# Reading a minibinder's interface with ribosomal protein bS6

A methionine lies on the sheet of small ribosomal subunit protein bS6 from Alphaproteobacteria, in a nonpolar patch bordered by charged residues. An 83-residue minibinder is modelled against this site. All structures and binding outcomes here come from computation, and none has been measured.

Target sequence: MSNYEHVIISRPDISSTQVEEMVKHLGEKLKPLGGKVVGTEYWGLKNLAYRIKKNRKAHYSMLQIEAPAAAIHEIERQHRINEDILRYMSIRVEEFPEGPSPIMAKREERRRRDESDRR

Starting binder: GPLSYRELRAAGLDFLFAPVSSPSDIESLPPELREAYEEFFRLVEEQRAVRPEDFTVGGAEPDPDDPEVKRAVRAFLARLRAQ

A model of the two together, with the target as the first chain:
């Protein structure tokens, strides 16, 4: 049983709602494999540093997963044949950091400043 | 100053989708991509946050001869070395 941060980048022509459902489905697939999703973040439709399958953008999603290594290997196998997933990354970590990732923290800070500026 | 693990991971997200899934695969890469991958894992290991064997990357592989890929790899290396 280990902790994983798992990032998926998805085809830009699916909707953010479809991405959300894909992430939810992934959580359901992990349960019978002995895993669970501890947290998720949707980082948005972002520009890629280079084209992937002729796409210049992709949806970025991050999942924090507690699972045995075999469960991570199985979902990675499923990703390799999923046409909606362009690339993915898994990283084993000793523990999950408290609070939102740096990407999400910067977005929340900007939103608060924007609301304050309307006054 | 040295990057924290979270900062190093954030800086490497665009590049971590490079065309290898394990350390043994890097020997087959063009020299520029191999150098970039080796430098990234060296820095990650020095931070003692994670090891190269703790990373898996997969999916569609970028073309290592694509000028855009080469440019992105060089930009990534420059960011790492500026740390």
């Amino acid at each position: 049983m280990s902790n994983y941060e798992h990032v998926i980048i998805s085809r830009p022509d699916i909707s953010s709602t479809q991405v959300e459902e894909m992430v939810k489905h992934l959580g359901e697939k992990l349960k019978p494999l002995g895993g669970k999703v501890v947290g998720t973040e949707y980082w948005g439709l972002k520009n890629l540093a280079y084209r992937i399958k002729k796409n210049r953008k992709a949806h970025y999603s991050m999942l924090q997963i507690e699972a045995p290594a075999a469960a991570i290997h199985e979902i990675e196998r499923q990703h390799r044949i999923n046409e909606d997933i362009l690339r993915y990354m898994s990283i084993r970590v000793e523990e999950f950091p408290e609070g939102p990732s740096p990407i999400m923290a910067k977005r929340e800070e900007r939103r608060r400043r924007d609301e304050s500026d309307r006054r | 100053g040295p990057l924290s693990y979270r900062e190093l991971r954030a800086a490497g997200l665009d590049f971590l989708f490079a065309p290898v899934s394990s350390p043994s695969d890097i020997e087959s890469l063009p020299p520029e991509l191999r150098e970039a991958y080796e430098e990234f894992f060296r820095l990650v290991e020095e931070q003692r946050a994670v090891r190269p064997e703790d990373f898996t990357v997969g999916g569609a592989e970028p073309d290592p001869d694509d000028p855009e890929v080469k440019r992105a790899v060089r930009a990534f290396l420059a960011r790492l070395r500026a740390q």

The binder's first helix lies across target V7, W43 and that methionine, M89. A short binder strand pairs with the backbone of target Y88 and S90, and the fourth helix meets the target loop around Y50. Each mutant is built from the current lead, initially this starting binder, and compared with it.

## F17→G

Q: What happens when F17→G removes a ring from the loop after the binder's first helix?

A: Predicted affinity is about the same, and the lead stands. F17 rests against target R87 and hydrogen-bonds to it through the backbone, whereas glycine only grazes target Y50 and R87. A new salt bridge from binder R6 to target E5 may offset the loss.

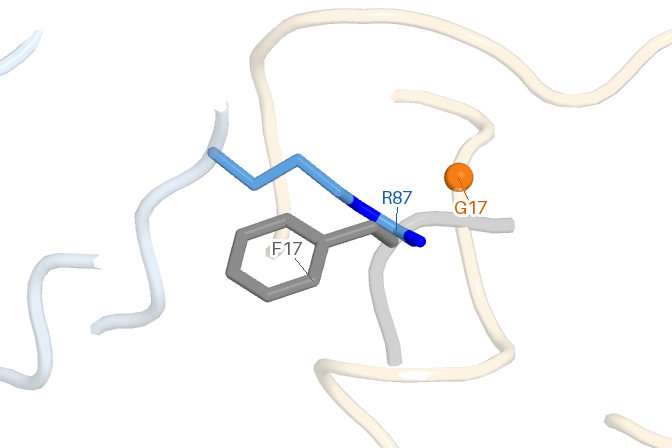
F17→G near target R87, with the old binder laid onto the new pose (old side chain gray, new orange, target residues blue). These views use one predicted model apiece and draw its polar contacts as dashes; the text goes by what most predictions agree on, which may be fewer bonds.

## T56→R, V57→F and D66→T

Q: How does the binder fare with T56→R and V57→F in its strand and D66→T in a loop?

A: It comes out far behind in the prediction. In the lead, T56 touches target E76, V57 meets target M89, and D66 skims target R51. The mutant cannot be placed reliably. Bulkier side chains may disturb strand pairing, but no single mutation can be blamed.

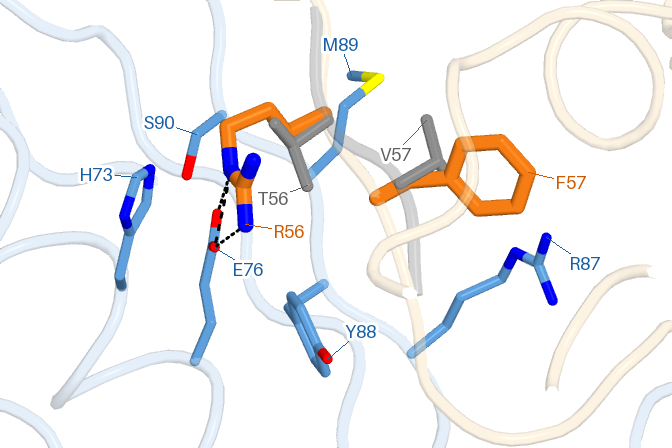
T56→R and V57→F with target E76, Y88, M89 and S90.

## L13→R

Q: What does L13→R do in the binder's first helix?

A: Predicted binding hardly moves, so leucine stays. Arginine keeps the contacts with target W43 and M89 but loses target V7. Its long hydrocarbon stem may partly stand in for leucine.

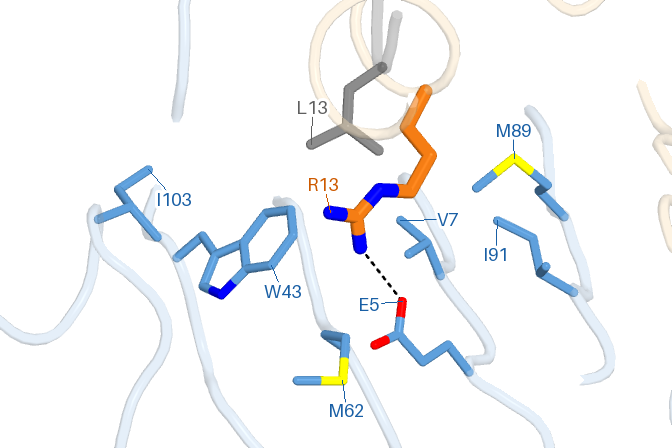
L13→R among target V7, W43 and M89.

## G59→E

Q: What follows from G59→E, just past the binder's strand?

A: The mutation is predicted to diminish binding sharply. Glycine only brushes target L86, R87 and Y88, yet glutamate leaves no dependable bound arrangement. Binder G58 and A60 both hydrogen-bond to the target backbone, so a side chain between them may upset that geometry.

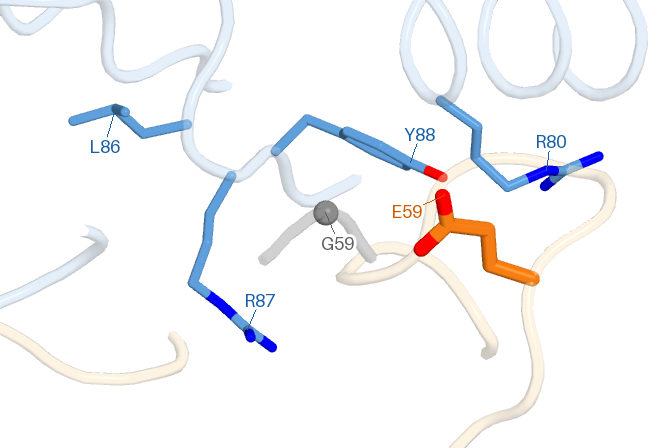
G59→E laid onto the earlier design's pose, near target L86, R87 and Y88.

## L13→Q, P19→E and V57→F

Q: Where do L13→Q, P19→E and V57→F together leave the binder?

A: It is roughly level in the prediction, and none is kept. Q13 retains leucine's contacts with target V7, W43 and M89, E19 comes just within reach of target R87, and F57 still meets target M89. Binder D14 loses target A49 and Y60. Since F57 is tolerated here, it probably does not explain the earlier triple mutant's setback alone.

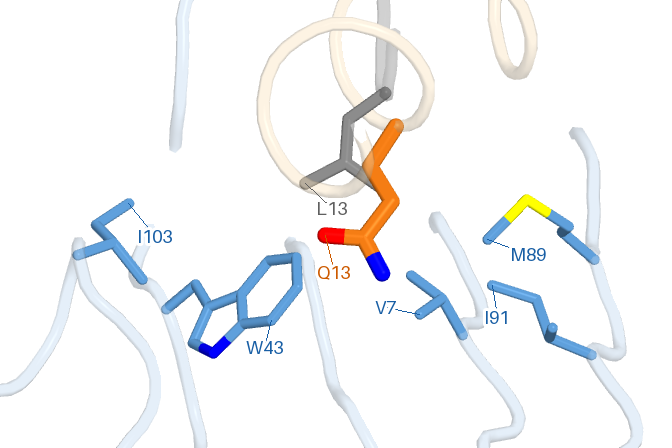
L13→Q beside target V7, W43 and M89.

## F55→V, E61→I and E68→V

Q: What is the effect of F55→V in the binder's strand, E61→I in a loop and E68→V in the fourth helix?

A: Predicted affinity is lower. In the lead, F55 covers target M89 and I91, E61 grazes target R87, and E68 forms salt bridges with target R51 and R56. Less nonpolar bulk or lost charge pairing could matter, but the mutant's placement is too uncertain to tell.

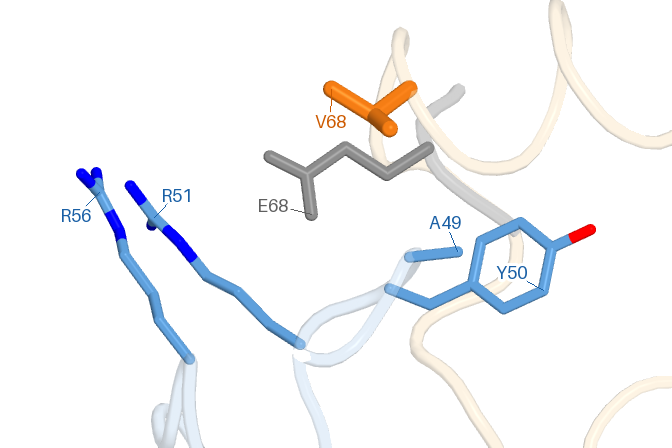
E68→V with target Y50, R51 and R56.

## G59→A

Q: How does the binder respond to G59→A?

A: Predicted affinity is much lower. Glycine's light touch on target L86, R87 and Y88 gives way to a complex that cannot be modelled with confidence. Alanine adds only a methyl group, which suggests a problem of space or backbone shape more than charge.

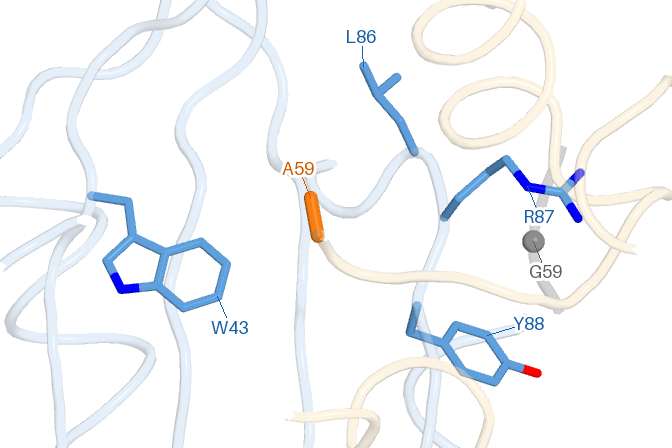
G59→A laid onto the earlier design's pose, beside target L86, R87 and Y88.

## R9→V, A49→G and F55→H

Q: What comes of combining R9→V in the binder's first helix, A49→G in a loop and F55→H in the strand?

A: This mutant comes out ahead in the prediction and becomes the current lead. Position 9 trades a salt bridge with target E5 and contact with target I91 for nonpolar packing against target V7. H55 keeps target I91 but loses M89, and position 49 makes no lasting contact either way. Valine may suit the nonpolar sheet, though its contribution is not isolated.

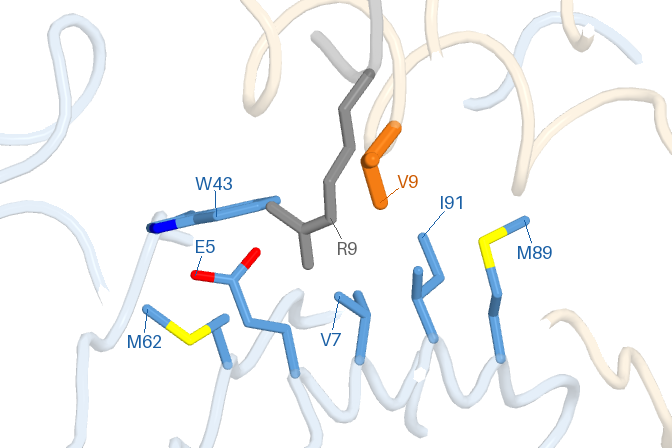
R9→V near target E5, V7 and I91.

## D54→S, E61→D and E68→Q

Q: How do D54→S, E61→D and E68→Q, all at acidic binder positions, affect the prediction?

A: Together they are predicted to diminish binding greatly. In the lead, D54 forms a salt bridge with target R92, and E68 with target R51 and R56, while E61 scarcely reaches target R87. Removing two charges that face arginines is a plausible cause, but there is no trustworthy mutant complex to check.

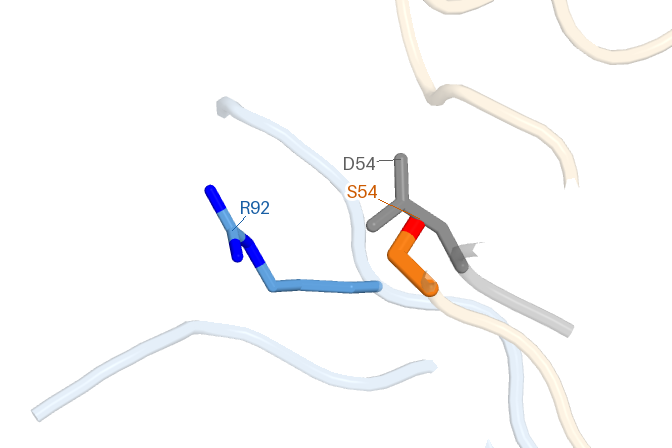
D54→S beside target R92.

## Y5→F, D14→A and L77→R

Q: What results from Y5→F, D14→A and L77→R in the binder's helices?

A: The mutant comes out behind in the prediction. F5 lacks the hydroxyl that bonds to target E5. A14 keeps a backbone hydrogen bond to target Y50 but loses target Y60 and A49. Position 77 stays off the interface. The missing hydrogen bonds may be responsible, though their effects cannot be separated.

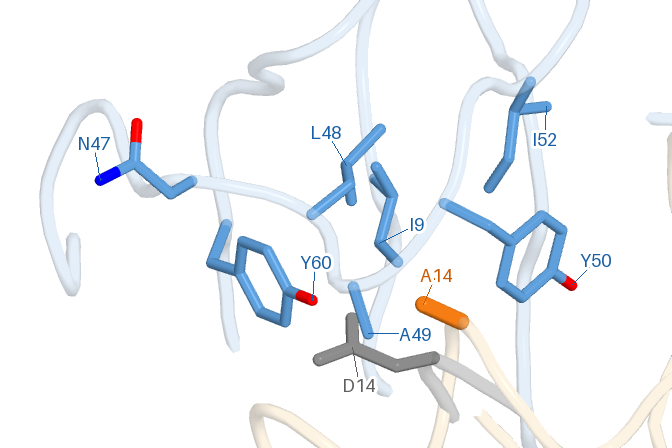
D14→A with target A49, Y50 and Y60.

## G59→M

Q: What does the flexible side chain of G59→M do in the binder's loop?

A: Predicted affinity is far lower. Methionine lies against target R87, which glycine only skims, and binder E68 loses a hydrogen bond to target R51. These contacts do not account for so large a drop; backbone strain might.

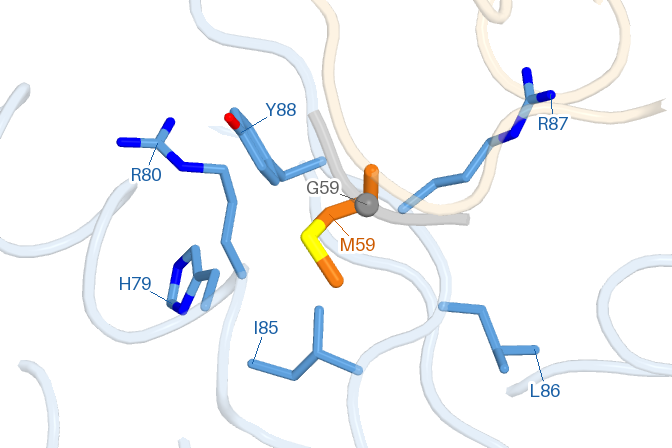
G59→M near target L86, R87 and Y88.

## R6→L, G59→W and A72→V

Q: How does a binder carrying R6→L, G59→W and A72→V compare?

A: It falls far behind in the prediction, with no reliable placement. In the lead, R6 pairs with target E5 and touches target W43, while A72 sits against target A49. Given the other mutants at position 59, tryptophan is the likeliest cause, though it is not tested alone.

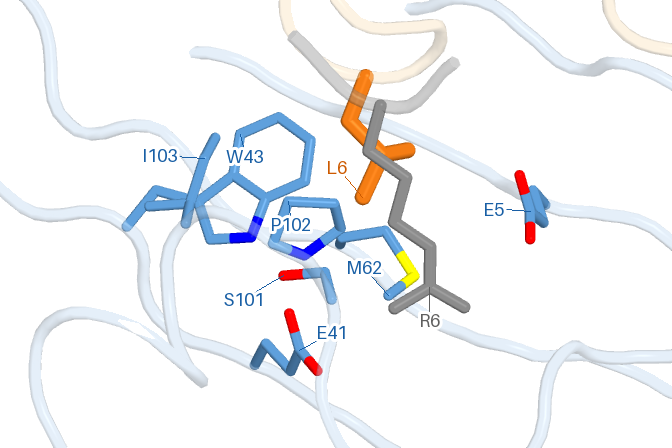
R6→L among target E5, E41, W43 and S101.

## H55→I

Q: What does H55→I change in the binder's strand?

A: It is predicted to boost binding greatly and joins the current lead. Histidine touches only target I91, whereas isoleucine covers both M89 and I91. A nonpolar, β-branched side chain probably suits both this patch and the strand backbone. The gain comes even though binder E68 loses its salt bridge to target R56.

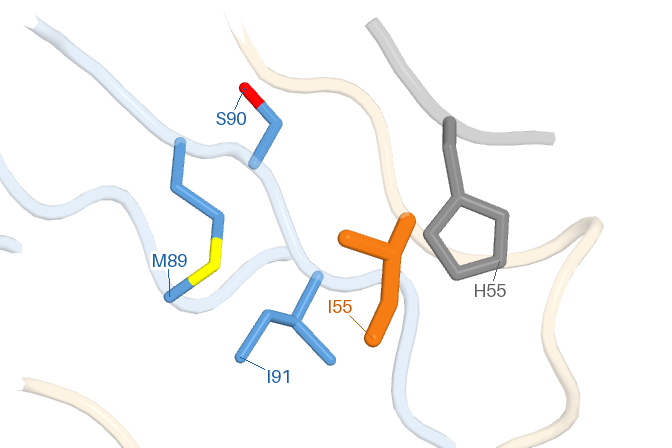
H55→I with target M89, S90 and I91.

## V57→E

Q: What happens with V57→E, further along the binder's strand?

A: Predicted affinity is lower, so valine stays. Glutamate still touches target M89 and adds a salt bridge to target R87. Placing a charge against the methionine may cost more than that bridge returns.

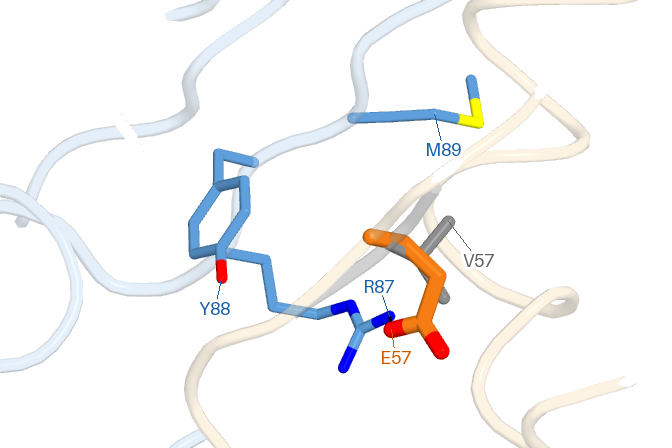
V57→E beside target R87, Y88 and M89.

## R6→A

Q: How does R6→A in the binder's first helix fare?

A: Predicted binding is essentially unchanged, and arginine is retained. Both residues touch target W43, and alanine also meets target I103. The long, charged side chain appears dispensable in this lead.

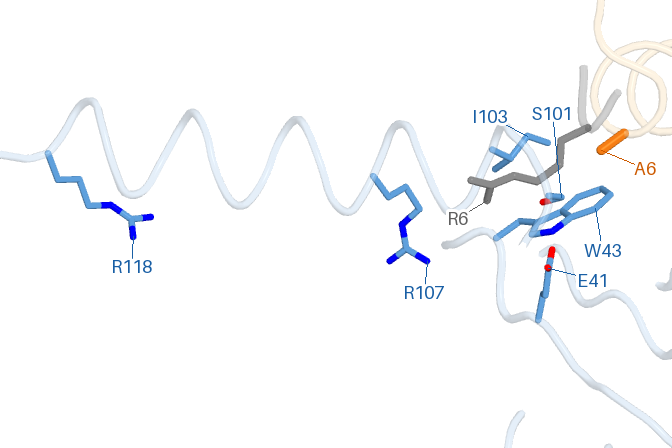
R6→A near target E41, W43 and I103.

## G12→Y, R48→N and V69→M

Q: Where do G12→Y, R48→N and V69→M, each in a different helix, leave the binder?

A: The combination is predicted to diminish binding. Y12 rests more fully on target M89 than glycine does, and M69 keeps valine's contact with target Y50. N48 gives up arginine's salt bridge to target E5, which is one possible reason for the decline.

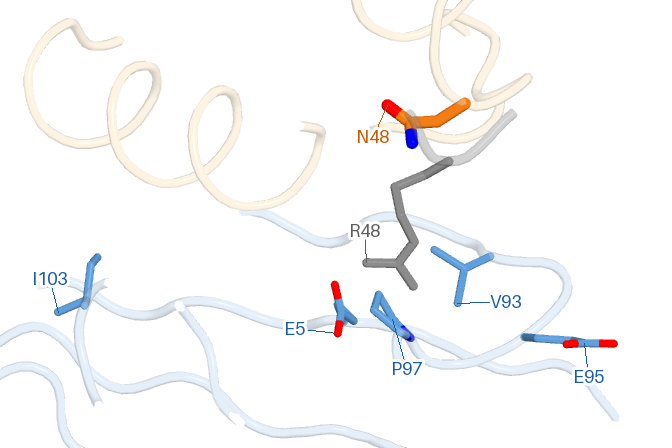
R48→N with target E5, E95 and P97.

## Y5→R

Q: What is the effect of Y5→R near the start of the binder's first helix?

A: It comes out behind in the prediction. Tyrosine hydrogen-bonds to target E5, while arginine, despite its complementary charge, makes no stable target contact. As with F5 earlier, the missing hydroxyl may matter.

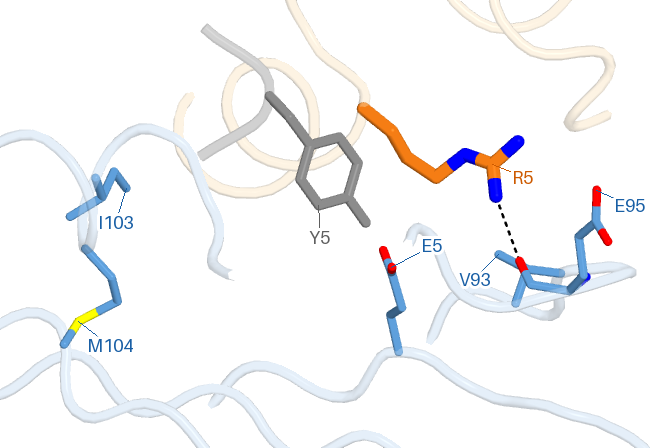
Y5→R near target E5, V93 and E95.

## F17→G with V9, G49 and I55

Q: What does F17→G do in a binder that now carries V9, G49 and I55?

A: Predicted affinity is much higher, and this mutant becomes the current lead. Here F17 only grazes target R87, so there is little to lose, and glycine lightly touches target Y50 and R87. Binder Y5, E7 and D14 gain packing against target I91, I103 and L48 respectively, though other contacts go, including D14's bond to target Y60. Glycine may let the first helix settle differently. The same mutation is neutral in the starting binder, so context matters.

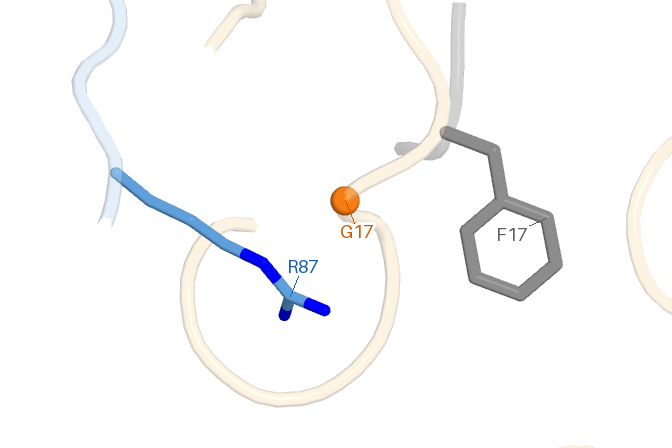
F17→G beside target R87.

## The best design

The best design carries R9→V, F17→G, A49→G and F55→I, the last by way of histidine. It comes out far ahead of the start in the prediction, with a confidently modelled interface.

Final binder: GPLSYRELVAAGLDFLGAPVSSPSDIESLPPELREAYEEFFRLVEEQRGVRPEDITVGGAEPDPDDPEVKRAVRAFLARLRAQ

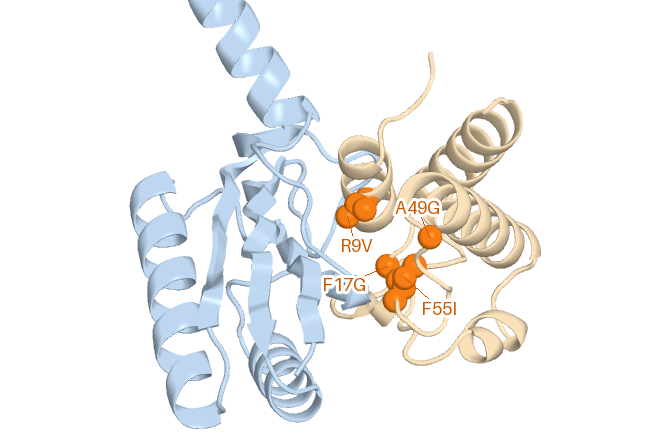
The whole final complex, with the target pale blue, the binder pale orange and side chains that differ from the start as orange spheres.

## What bS6 wants from a binder

The predictions favor backbone pairing from binder positions 54 to 60 along target L86 to R92, with nonpolar side chains over target M89 and I91. Isoleucine does much better than histidine at 55, and valine better than glutamate at 57. In the first helix, V9 and L13 cover target V7, although 13 also accepts long polar residues and 6 accepts alanine.

Around this core, the favored designs keep binder Y5 and R48 by target E5, D14 by target A49, D54 by target R92, and E68 by target R51 and R56. Of these, only Y5 is tested alone.

The predictions also favor glycine at binder position 59, where every replacement tried does far worse, and at 17 once the other retained mutations are present. They argue against any side chain at 59, a negative charge at 57, and stripping away the polar partners at the rim.